A minibinder against an Lrp/AsnC family transcriptional regulator

The binder covered an exposed strand edge of the target, the loop following it, and a neighboring helical face. The target was an Lrp/AsnC family transcriptional regulator from Thermodesulfobacteriota, possibly just one domain of it. All structures were computed, and the effect of each mutation was inferred from those predictions, with nothing measured.

Target: MKKADKPLDRTDCEIISLLQQDGRISNIDIAKKTNISEGTVRSRLSRLIKNEIIQIVAVSNPIKLGFTIVGHLRIHTEPAFTDEIARHLKTIDRLWFIVATTGGNTGIDAEFIAKDLEEFNEAILDKINRIKGVIKVETTLTLEFLKRKYDWGTANSEG

Starting binder: MTERREYRVRIEGRDFPVEIEFGEDADGNRYLTMLNPAGGSDEARLANRAAMKVLREVYEEYRQ

The two are predicted to dock like this:
């Protein structure tokens, strides 16, 4: 019987840290740096991806891809509708990041991209404003990215 | 480091206040924030039109 939710060990953390520095690092180079076989690296990577512990993708600057309107939404919801609202938000293609929050002010945080303000209004804001249970939307536009890094290691990484 | 500005916009014979907050986050990213009331009421719809009208003007100015 396989255990599907095995905790991360030191080798897993080393592999993750290397990939955070260079997502194009080869399995051979990972094996050399971690002193394990390439077959073990491949097996570990497969599990990390399958269990959604990591995702290996290109990260781009949306502004340089032509999305001139980038930002974040704080969506204030009536608590009874939060789950239904979240399901609806997942269908809006221009929302690329969606999280539910807890605490005193219940809501949903989302991040968006759009070509221009017209697309933002029509494809994002107007759709959200029509969802039952949405009280108000706080829109924050990002004017300039000064830092975007994903190389934070793991909780057990050496500081 | 935030600055709030209030604008007044006339839509269909009514005045709507629109508040825009300008600021900088902990990483130095500059931003602007506005609020949009939601729901299907005519009041919310007109308030959102007012907000978008201000956003279009302010965004162009602030980008310069």
């Amino acid at each position: 019987m396989k255990k599907a939710d095995k905790p991360l060990d030191r080798t897993d953390c080393e592999i993750i840290s290397l990939l955070q520095q260079d997502g194009r690092i080869s399995n051979i180079d990972i094996a050399k740096k971690t002193n394990i076989s390439e077959g073990t690296v491949r097996s570990r990577l497969s599990r990390l991806i399958k269990n959604e512990i990591i995702q290996i993708v290109a990260v781009s600057n949306p502004i340089k891809l032509g999305f001139t309107i980038v930002g974040h939404l704080r969506i204030h919801t009536e608590p009874a509708f939060t789950d239904e609202i979240a399901r609806h938000l997942k269908t809006i293609d221009r929302l690329w990041f969606i999280v539910a929050t807890t605490g005193g002010n219940t809501g949903i945080d989302a991040e968006f991209i759009a070509k221009d303000l017209e697309e933002f209004n029509e494809a994002i804001l107007d759709k959200i404003n029509r969802i039952k249970g949405v009280i108000k939307v706080e829109t924050t536009l990002t004017l300039e990215f000064l830092k975007r890094k994903y190389d934070w290691g793991t909780a057990n990484s050496e500081g | 480091m935030t600055e709030r500005r209030e604008y007044r916009v006339r839509i269909e014979g009514r005045d709507f206040p629109v508040e825009i907050e300008f600021g900088e986050d902990a990483d130095g990213n500059r931003y602007l924030t506005m609020l949009n009331p939601a729901g299907g009421s005519d009041e919310a719809r007109l308030a959102n039109r007012a907000a978008m009208k201000v956003l279009r003007e302010v965004y162009e100015e602030y980008r310069q």

The binder's third strand paired with target Val137, Thr139 and Leu141, while its helix lay against target Leu117 and Asn121. Throughout, residues numbered 68 and above are the target's, and lower numbers are the binder's.

The first design changed Leu32 to Trp and Pro37 to Gln in the binder's pairing strand. Leu32 had packed on target Leu141, and Pro37 had grazed Lys136. What the pair did, basically, was reduce predicted binding. No reliable pose emerged; perhaps the indole was too bulky.

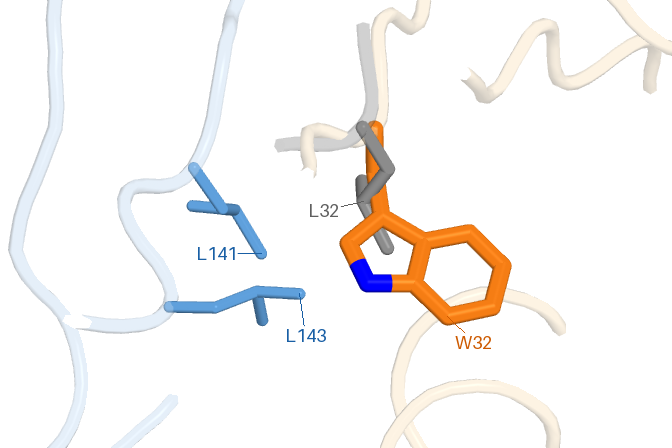
Leu32 to Trp near Leu141 and Leu143, with the old side chain gray, the new one orange and target residues blue. The close-ups each come from a single predicted structure, whose polar contacts are dashed; a bond that most other predictions lack is treated as absent in the text.

Next came Leu35 to Asp and Ala38 to Gly. The strand leucine had rested on target Glu138, the loop alanine on Asn129, Val134 and Ile135. This complex was likely tighter than the starting one, and both mutations were kept. Asp35 formed a salt bridge with Lys136, despite the nearby Glu138. Gly38 retained the backbone bond to Ile135, and Gly40 gained one to Asn129, suggesting that the loop had settled closer.

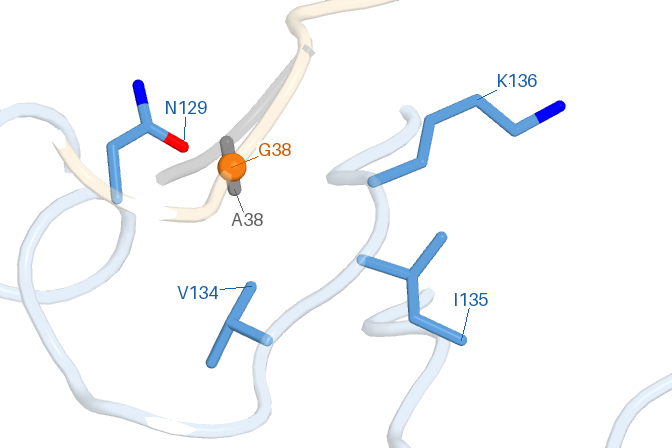
Ala38 to Gly beside target Asn129, Val134 and Ile135.

Consider Gly38 to Ala, at that bond to Ile135, with Tyr62 to Arg, a helix position touching target Leu143. Relative to the best design so far, predicted affinity was lowered. Arg62 still reached Leu143, and Ala38 packed on Val134 and Ile135, but the backbone bonds from positions 38 and 40 disappeared. Even a methyl may have hindered the loop.

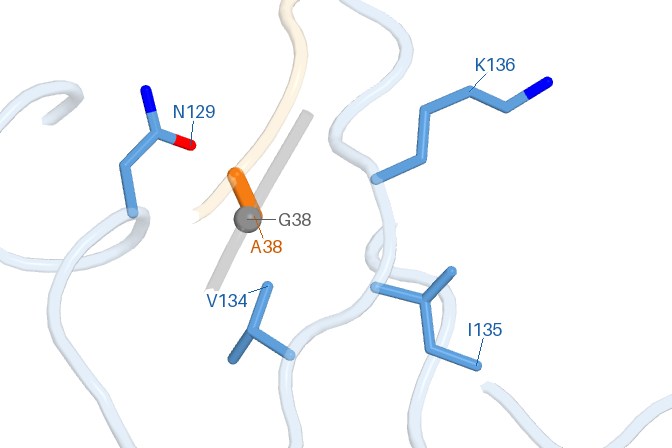
Gly38 to Ala beside target Val134 and Ile135.

Gly28 to Ile altered a loop residue skimming target Leu146, and Asn36 to Ile a strand residue that packed on Leu125 and paired with Val137. Together they strongly disfavored predicted binding. No dependable complex was modelled, leaving the cause open.

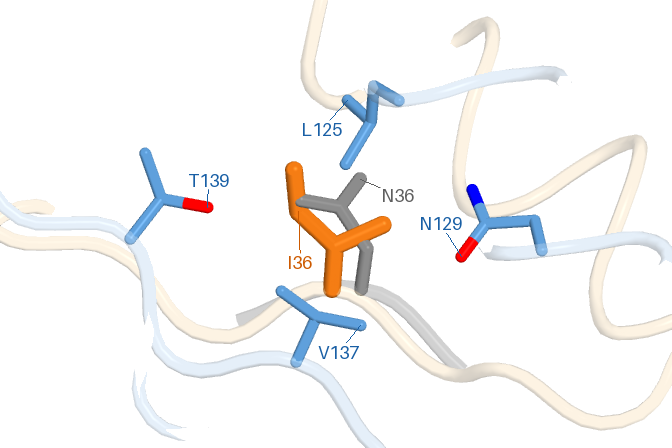
Asn36 to Ile near target Leu125 and Val137.

Gly28 to Tyr and Gly38 to Ile replaced the loop glycines beside target Leu146 and Ile135. Predicted binding worsened sharply, with no trustworthy pose. Either loop may have needed glycine's small size or backbone freedom.

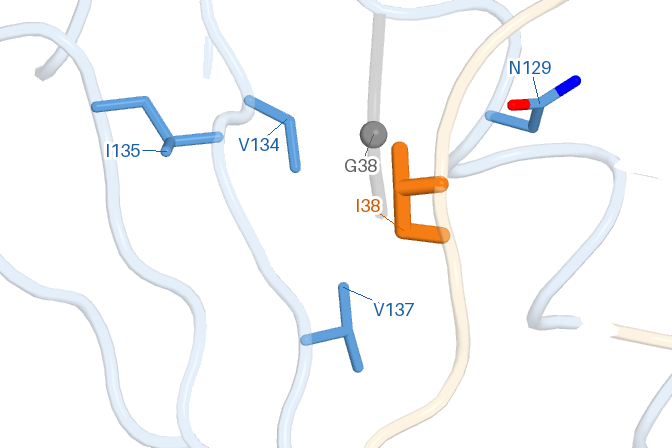
Gly38 to Ile near target Val134 and Ile135.

On the binder's helix, Arg45 to Glu changed a residue close to target Arg130, and Met52 to Phe one that packed on Phe120 and Asn121. These mutations boosted predicted binding and were carried forward. Glu45 turned a like-charge encounter into a salt bridge, while Phe52 lay against Leu117 and Asn121. Either could have supplied the gain.

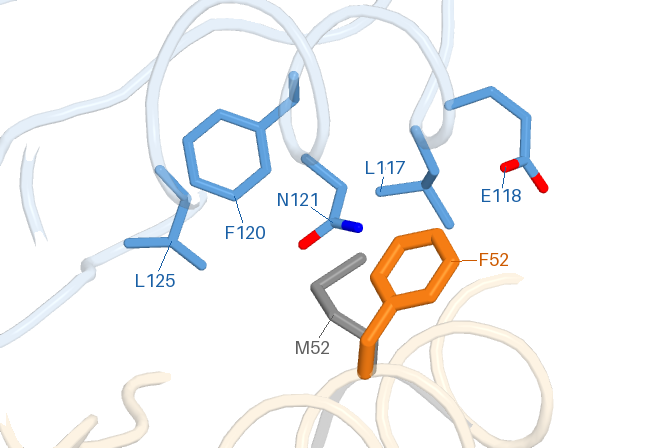
Met52 to Phe near target Leu117, Phe120 and Asn121.

Arg30 to Ile, at a loop contact with target Leu143, came with Asn36 to His, over Leu125. Their effect was to reduce predicted binding. Ile30 made a backbone bond to Leu143 and His36 bonded to Thr139, but Asn29 lost its packing on Leu146 and Leu32 on Leu141. Those losses may have outweighed the additions.

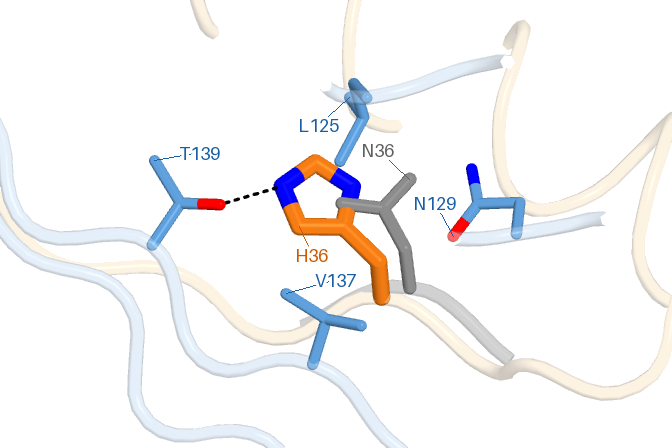
Asn36 to His near target Leu125 and Thr139.

Pro37 to Gln, at the lightly touching strand end, was paired with Arg56 to Pro, where the helix formed a salt bridge with target Glu118. The complex was likely looser than with the best design so far. Gln37 added little, and Pro56 touched Leu117 but gave up the bridge. Proline probably also strained the helix.

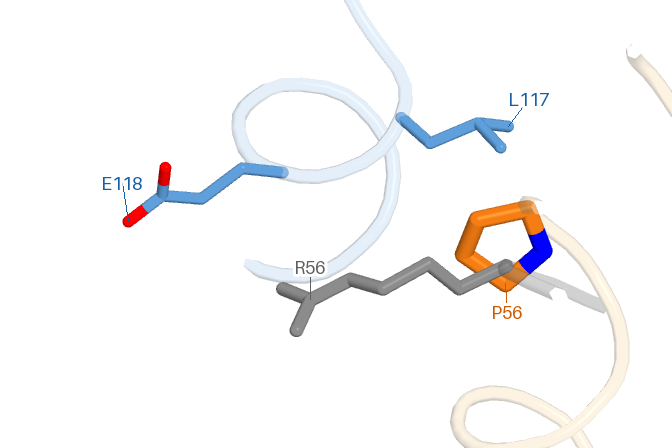
Arg56 to Pro near target Leu117 and Glu118.

Take Pro37 to Asp and Gly38 to Asp, both beside target Ile135. Predicted affinity fell steeply, and the binder could not be placed with confidence. Adjacent carboxylates plausibly suited this close backbone approach poorly.

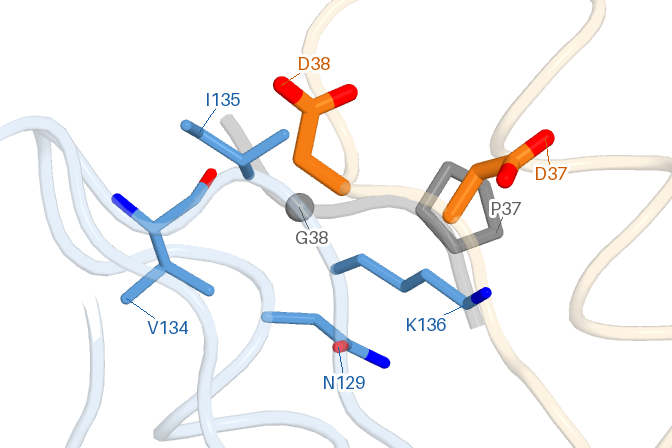
Pro37 to Asp and Gly38 to Asp near target Ile135 and Lys136.

Leu32 to Thr changed the contact with target Leu141, and Asn48 to Pro a helix residue brushing Asn129. The combination heavily disfavored predicted binding and gave no reliable pose. Reduced hydrophobic cover and a proline inside the helix were both suspects.

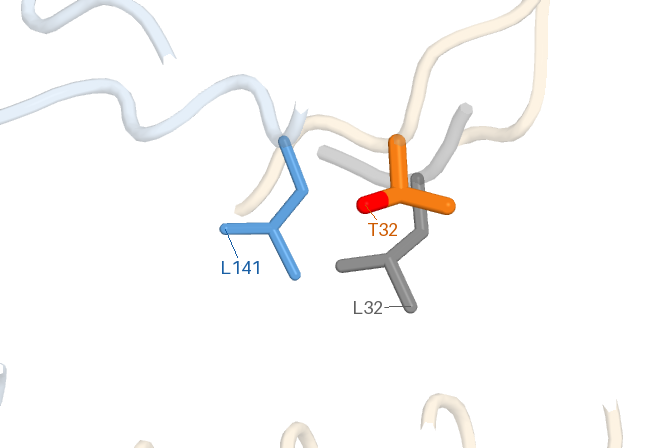
Leu32 to Thr beside target Leu141.

Another design combined Leu32 to Arg, again at target Leu141, with Phe52 to Trp, over Leu117 and Asn121. Binding was predicted to worsen greatly, and the pose was uncertain. These largely nonpolar contacts may not have accommodated a charge or a larger ring.

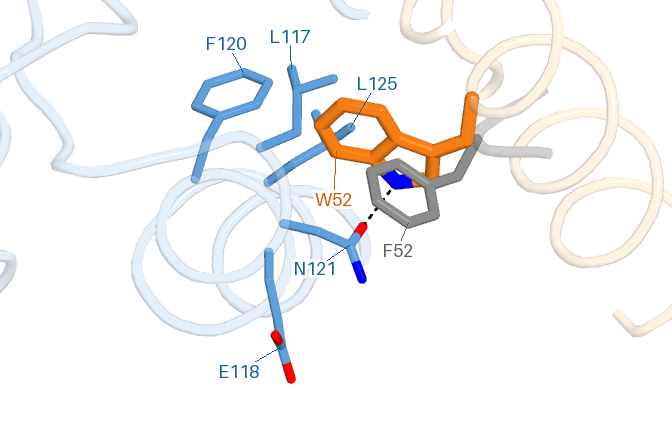
Phe52 to Trp near target Leu117 and Asn121.

Asn36 to Glu and Gly38 to Met changed the residues paired with target Val137 and Ile135. In this binder they greatly reduced predicted binding. Glu36 bonded to Thr139 and Met38 packed broadly, yet Gly39 and Gly40 lost backbone bonds to Asn129, and Gly39 also to Val134. Added bulk apparently displaced the loop.

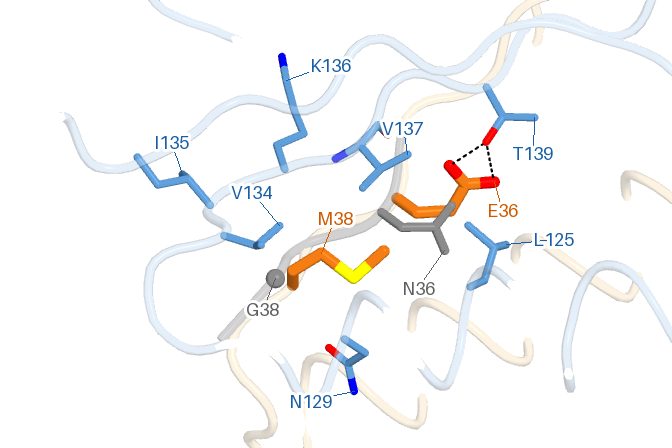
Asn36 to Glu and Gly38 to Met near target Asn129, Ile135 and Thr139.

Leu32 to Ala, at target Leu141, accompanied Arg56 to Leu, at the Glu118 bridge. What they did was cut predicted binding severely. Ala32 kept its backbone bond but no longer packed, and Leu56 touched Leu117 without replacing the charge pair. Both losses probably mattered.

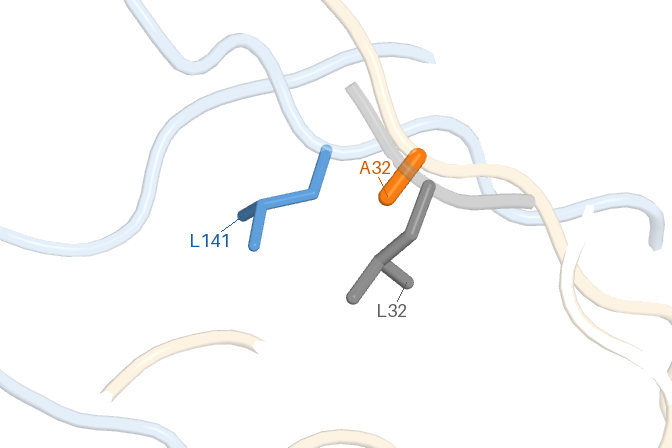
Leu32 to Ala beside target Leu141.

Then came Asn36 to Thr and Pro37 to Val, where the strand packed on target Leu125 and grazed Lys136. The complex was likely tighter, and this became the best design so far. Thr36 kept the Val137 pairing and hydrogen-bonded to Asn129; Val37 remained peripheral. Both residues favor strands, which may have offset lost contacts, including Leu32's packing on Leu141 and Gly40's bond to Asn129.

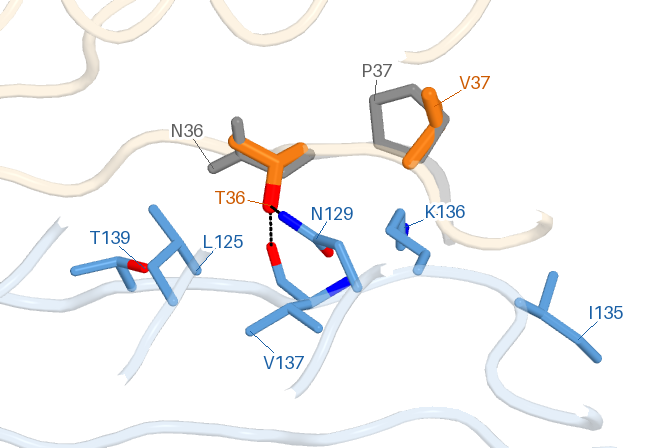
Asn36 to Thr and Pro37 to Val near target Asn129 and Val137.

Consider Asp35 to Leu, at the bridge to target Lys136, with Asn48 to Asp, barely reaching Asn129. Predicted affinity was much lower. Leu35 packed on Lys136 and Glu138 but could not pair charges, while Asp48 stayed marginal. This supported a role for Asp35 without isolating it.

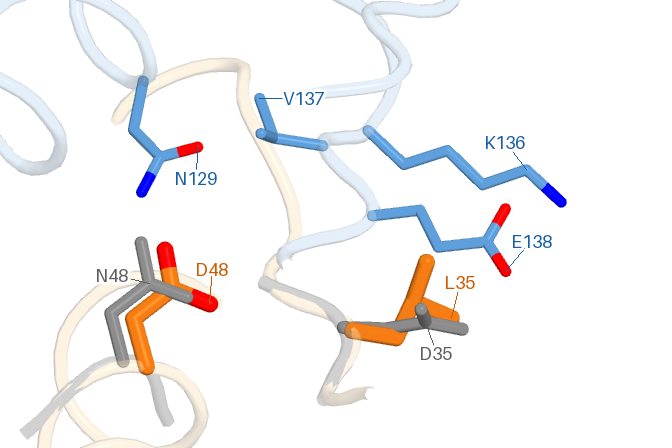
Asp35 to Leu and Asn48 to Asp near target Lys136, Glu138 and Asn129.

Asp27 to Gly altered a loop residue skimming target Leu146, and Thr33 to His a strand residue bonded to Thr140. The pair was about neutral for predicted binding and was not kept. His33 bonded to Glu138 instead, seemingly an even trade.

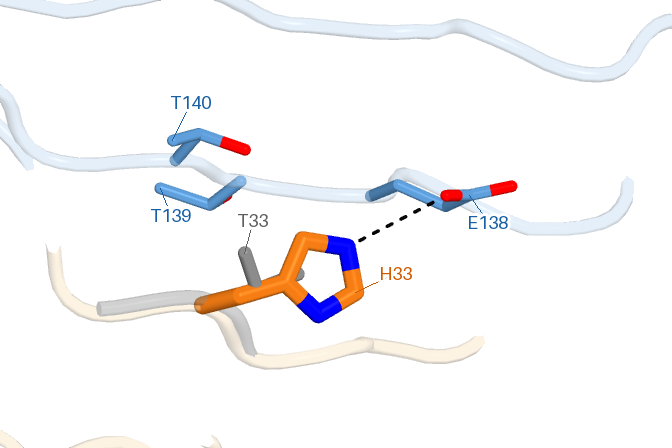
Thr33 to His near target Glu138 and Thr140.

Tyr31 to Ala changed a strand residue resting on target Thr140, and Tyr62 to His one that by now had no steady contact. Predicted binding improved, and both were retained. Neither new residue touched much, but Asp25 gained a hydrogen bond to Thr142, and Asn29 packed on Thr142 and Phe145. Removing the ring at 31 may have let that loop approach.

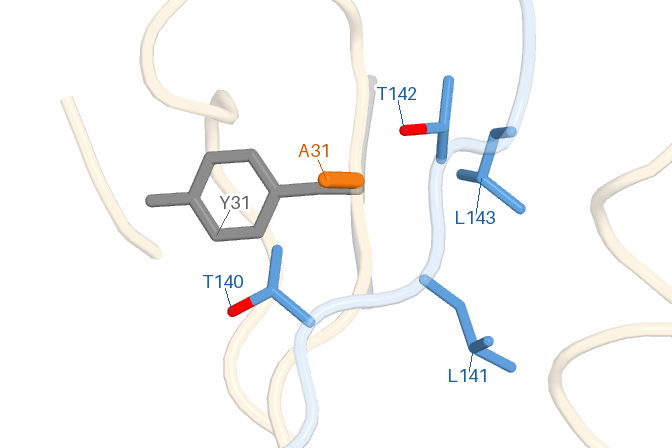
Tyr31 to Ala near target Thr140 and Thr142.

Arg30 to Leu came with Tyr59 to Glu. The arginine had been forming a salt bridge with target Glu144; the helix tyrosine had bonded to the Thr68 backbone and packed on Ile69, Leu117, Leu141 and Leu143. The mutations reduced predicted binding. The bridge and the bonds to Thr68 and Thr142 vanished, and Glu59 put a charge against a hydrophobic patch, probably a poor exchange.

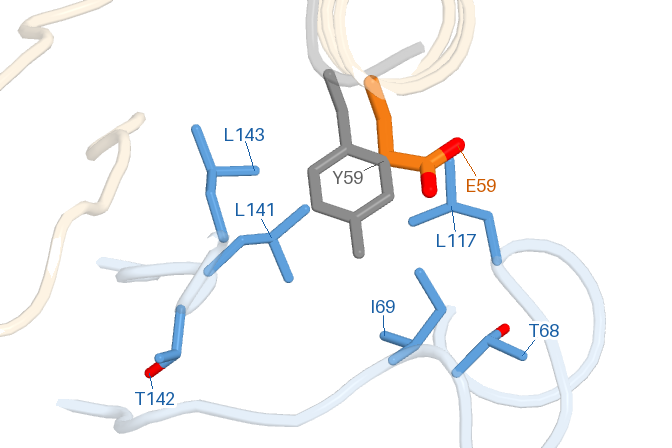
Tyr59 to Glu near target Thr68, Ile69, Leu117 and Leu141.

Val37 to Tyr and Asn48 to Gln enlarged two residues that only brushed target Asn129. The net effect was weaker predicted binding. Tyr37 packed on Lys136, and Gln48 touched Asp126 and bonded to Asn129, so the contacts did not explain the decline.

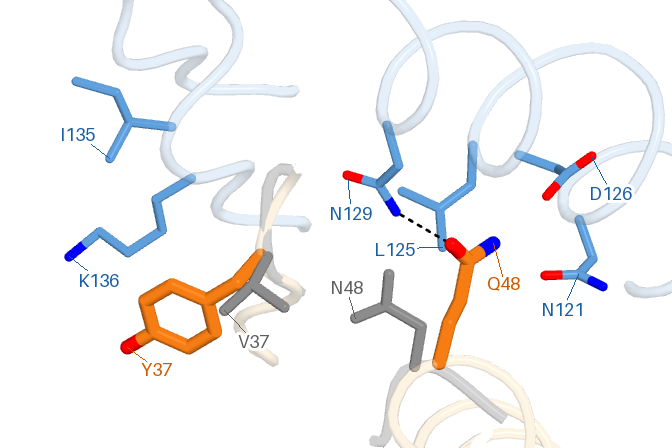
Val37 to Tyr and Asn48 to Gln near target Lys136, Asp126 and Asn129.

The best design overall carried Tyr31 to Ala, Leu35 to Asp, Asn36 to Thr, Pro37 to Val, Ala38 to Gly, Arg45 to Glu, Met52 to Phe and Tyr62 to His. It was predicted to bind far better than the start, with a confidently modelled interface.

Final binder: MTERREYRVRIEGRDFPVEIEFGEDADGNRALTMDTVGGGSDEAELANRAAFKVLREVYEEHRQ

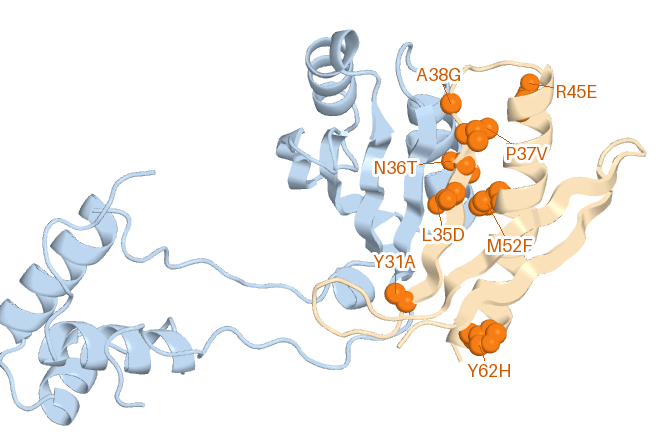
The final complex, with the target pale blue, the binder pale orange and side chains that differ from the start as orange spheres.

Since mutations came in pairs, individual preferences remained inferences. The predictions favored backbone pairing from binder positions 30, 32, 34, 36 and 38 along target Leu143 to Ile135, with a small side chain at 31, threonine and valine at 36 and 37, and glycine at 38. They favored Leu32, Phe52, Leu55 and Tyr59 covering the target's hydrophobic patch of Ile69, Leu117, Leu141 and Leu143. Around it they favored complementary charges: acids at binder 35 and 45 facing Lys136 and Arg130, and arginines at 30 and 56 facing Glu144 and Glu118. They argued against replacing Leu32, adding bulk at 38, putting proline in the helix or charge on the hydrophobic patch, and trading salt bridges or backbone bonds for extra packing.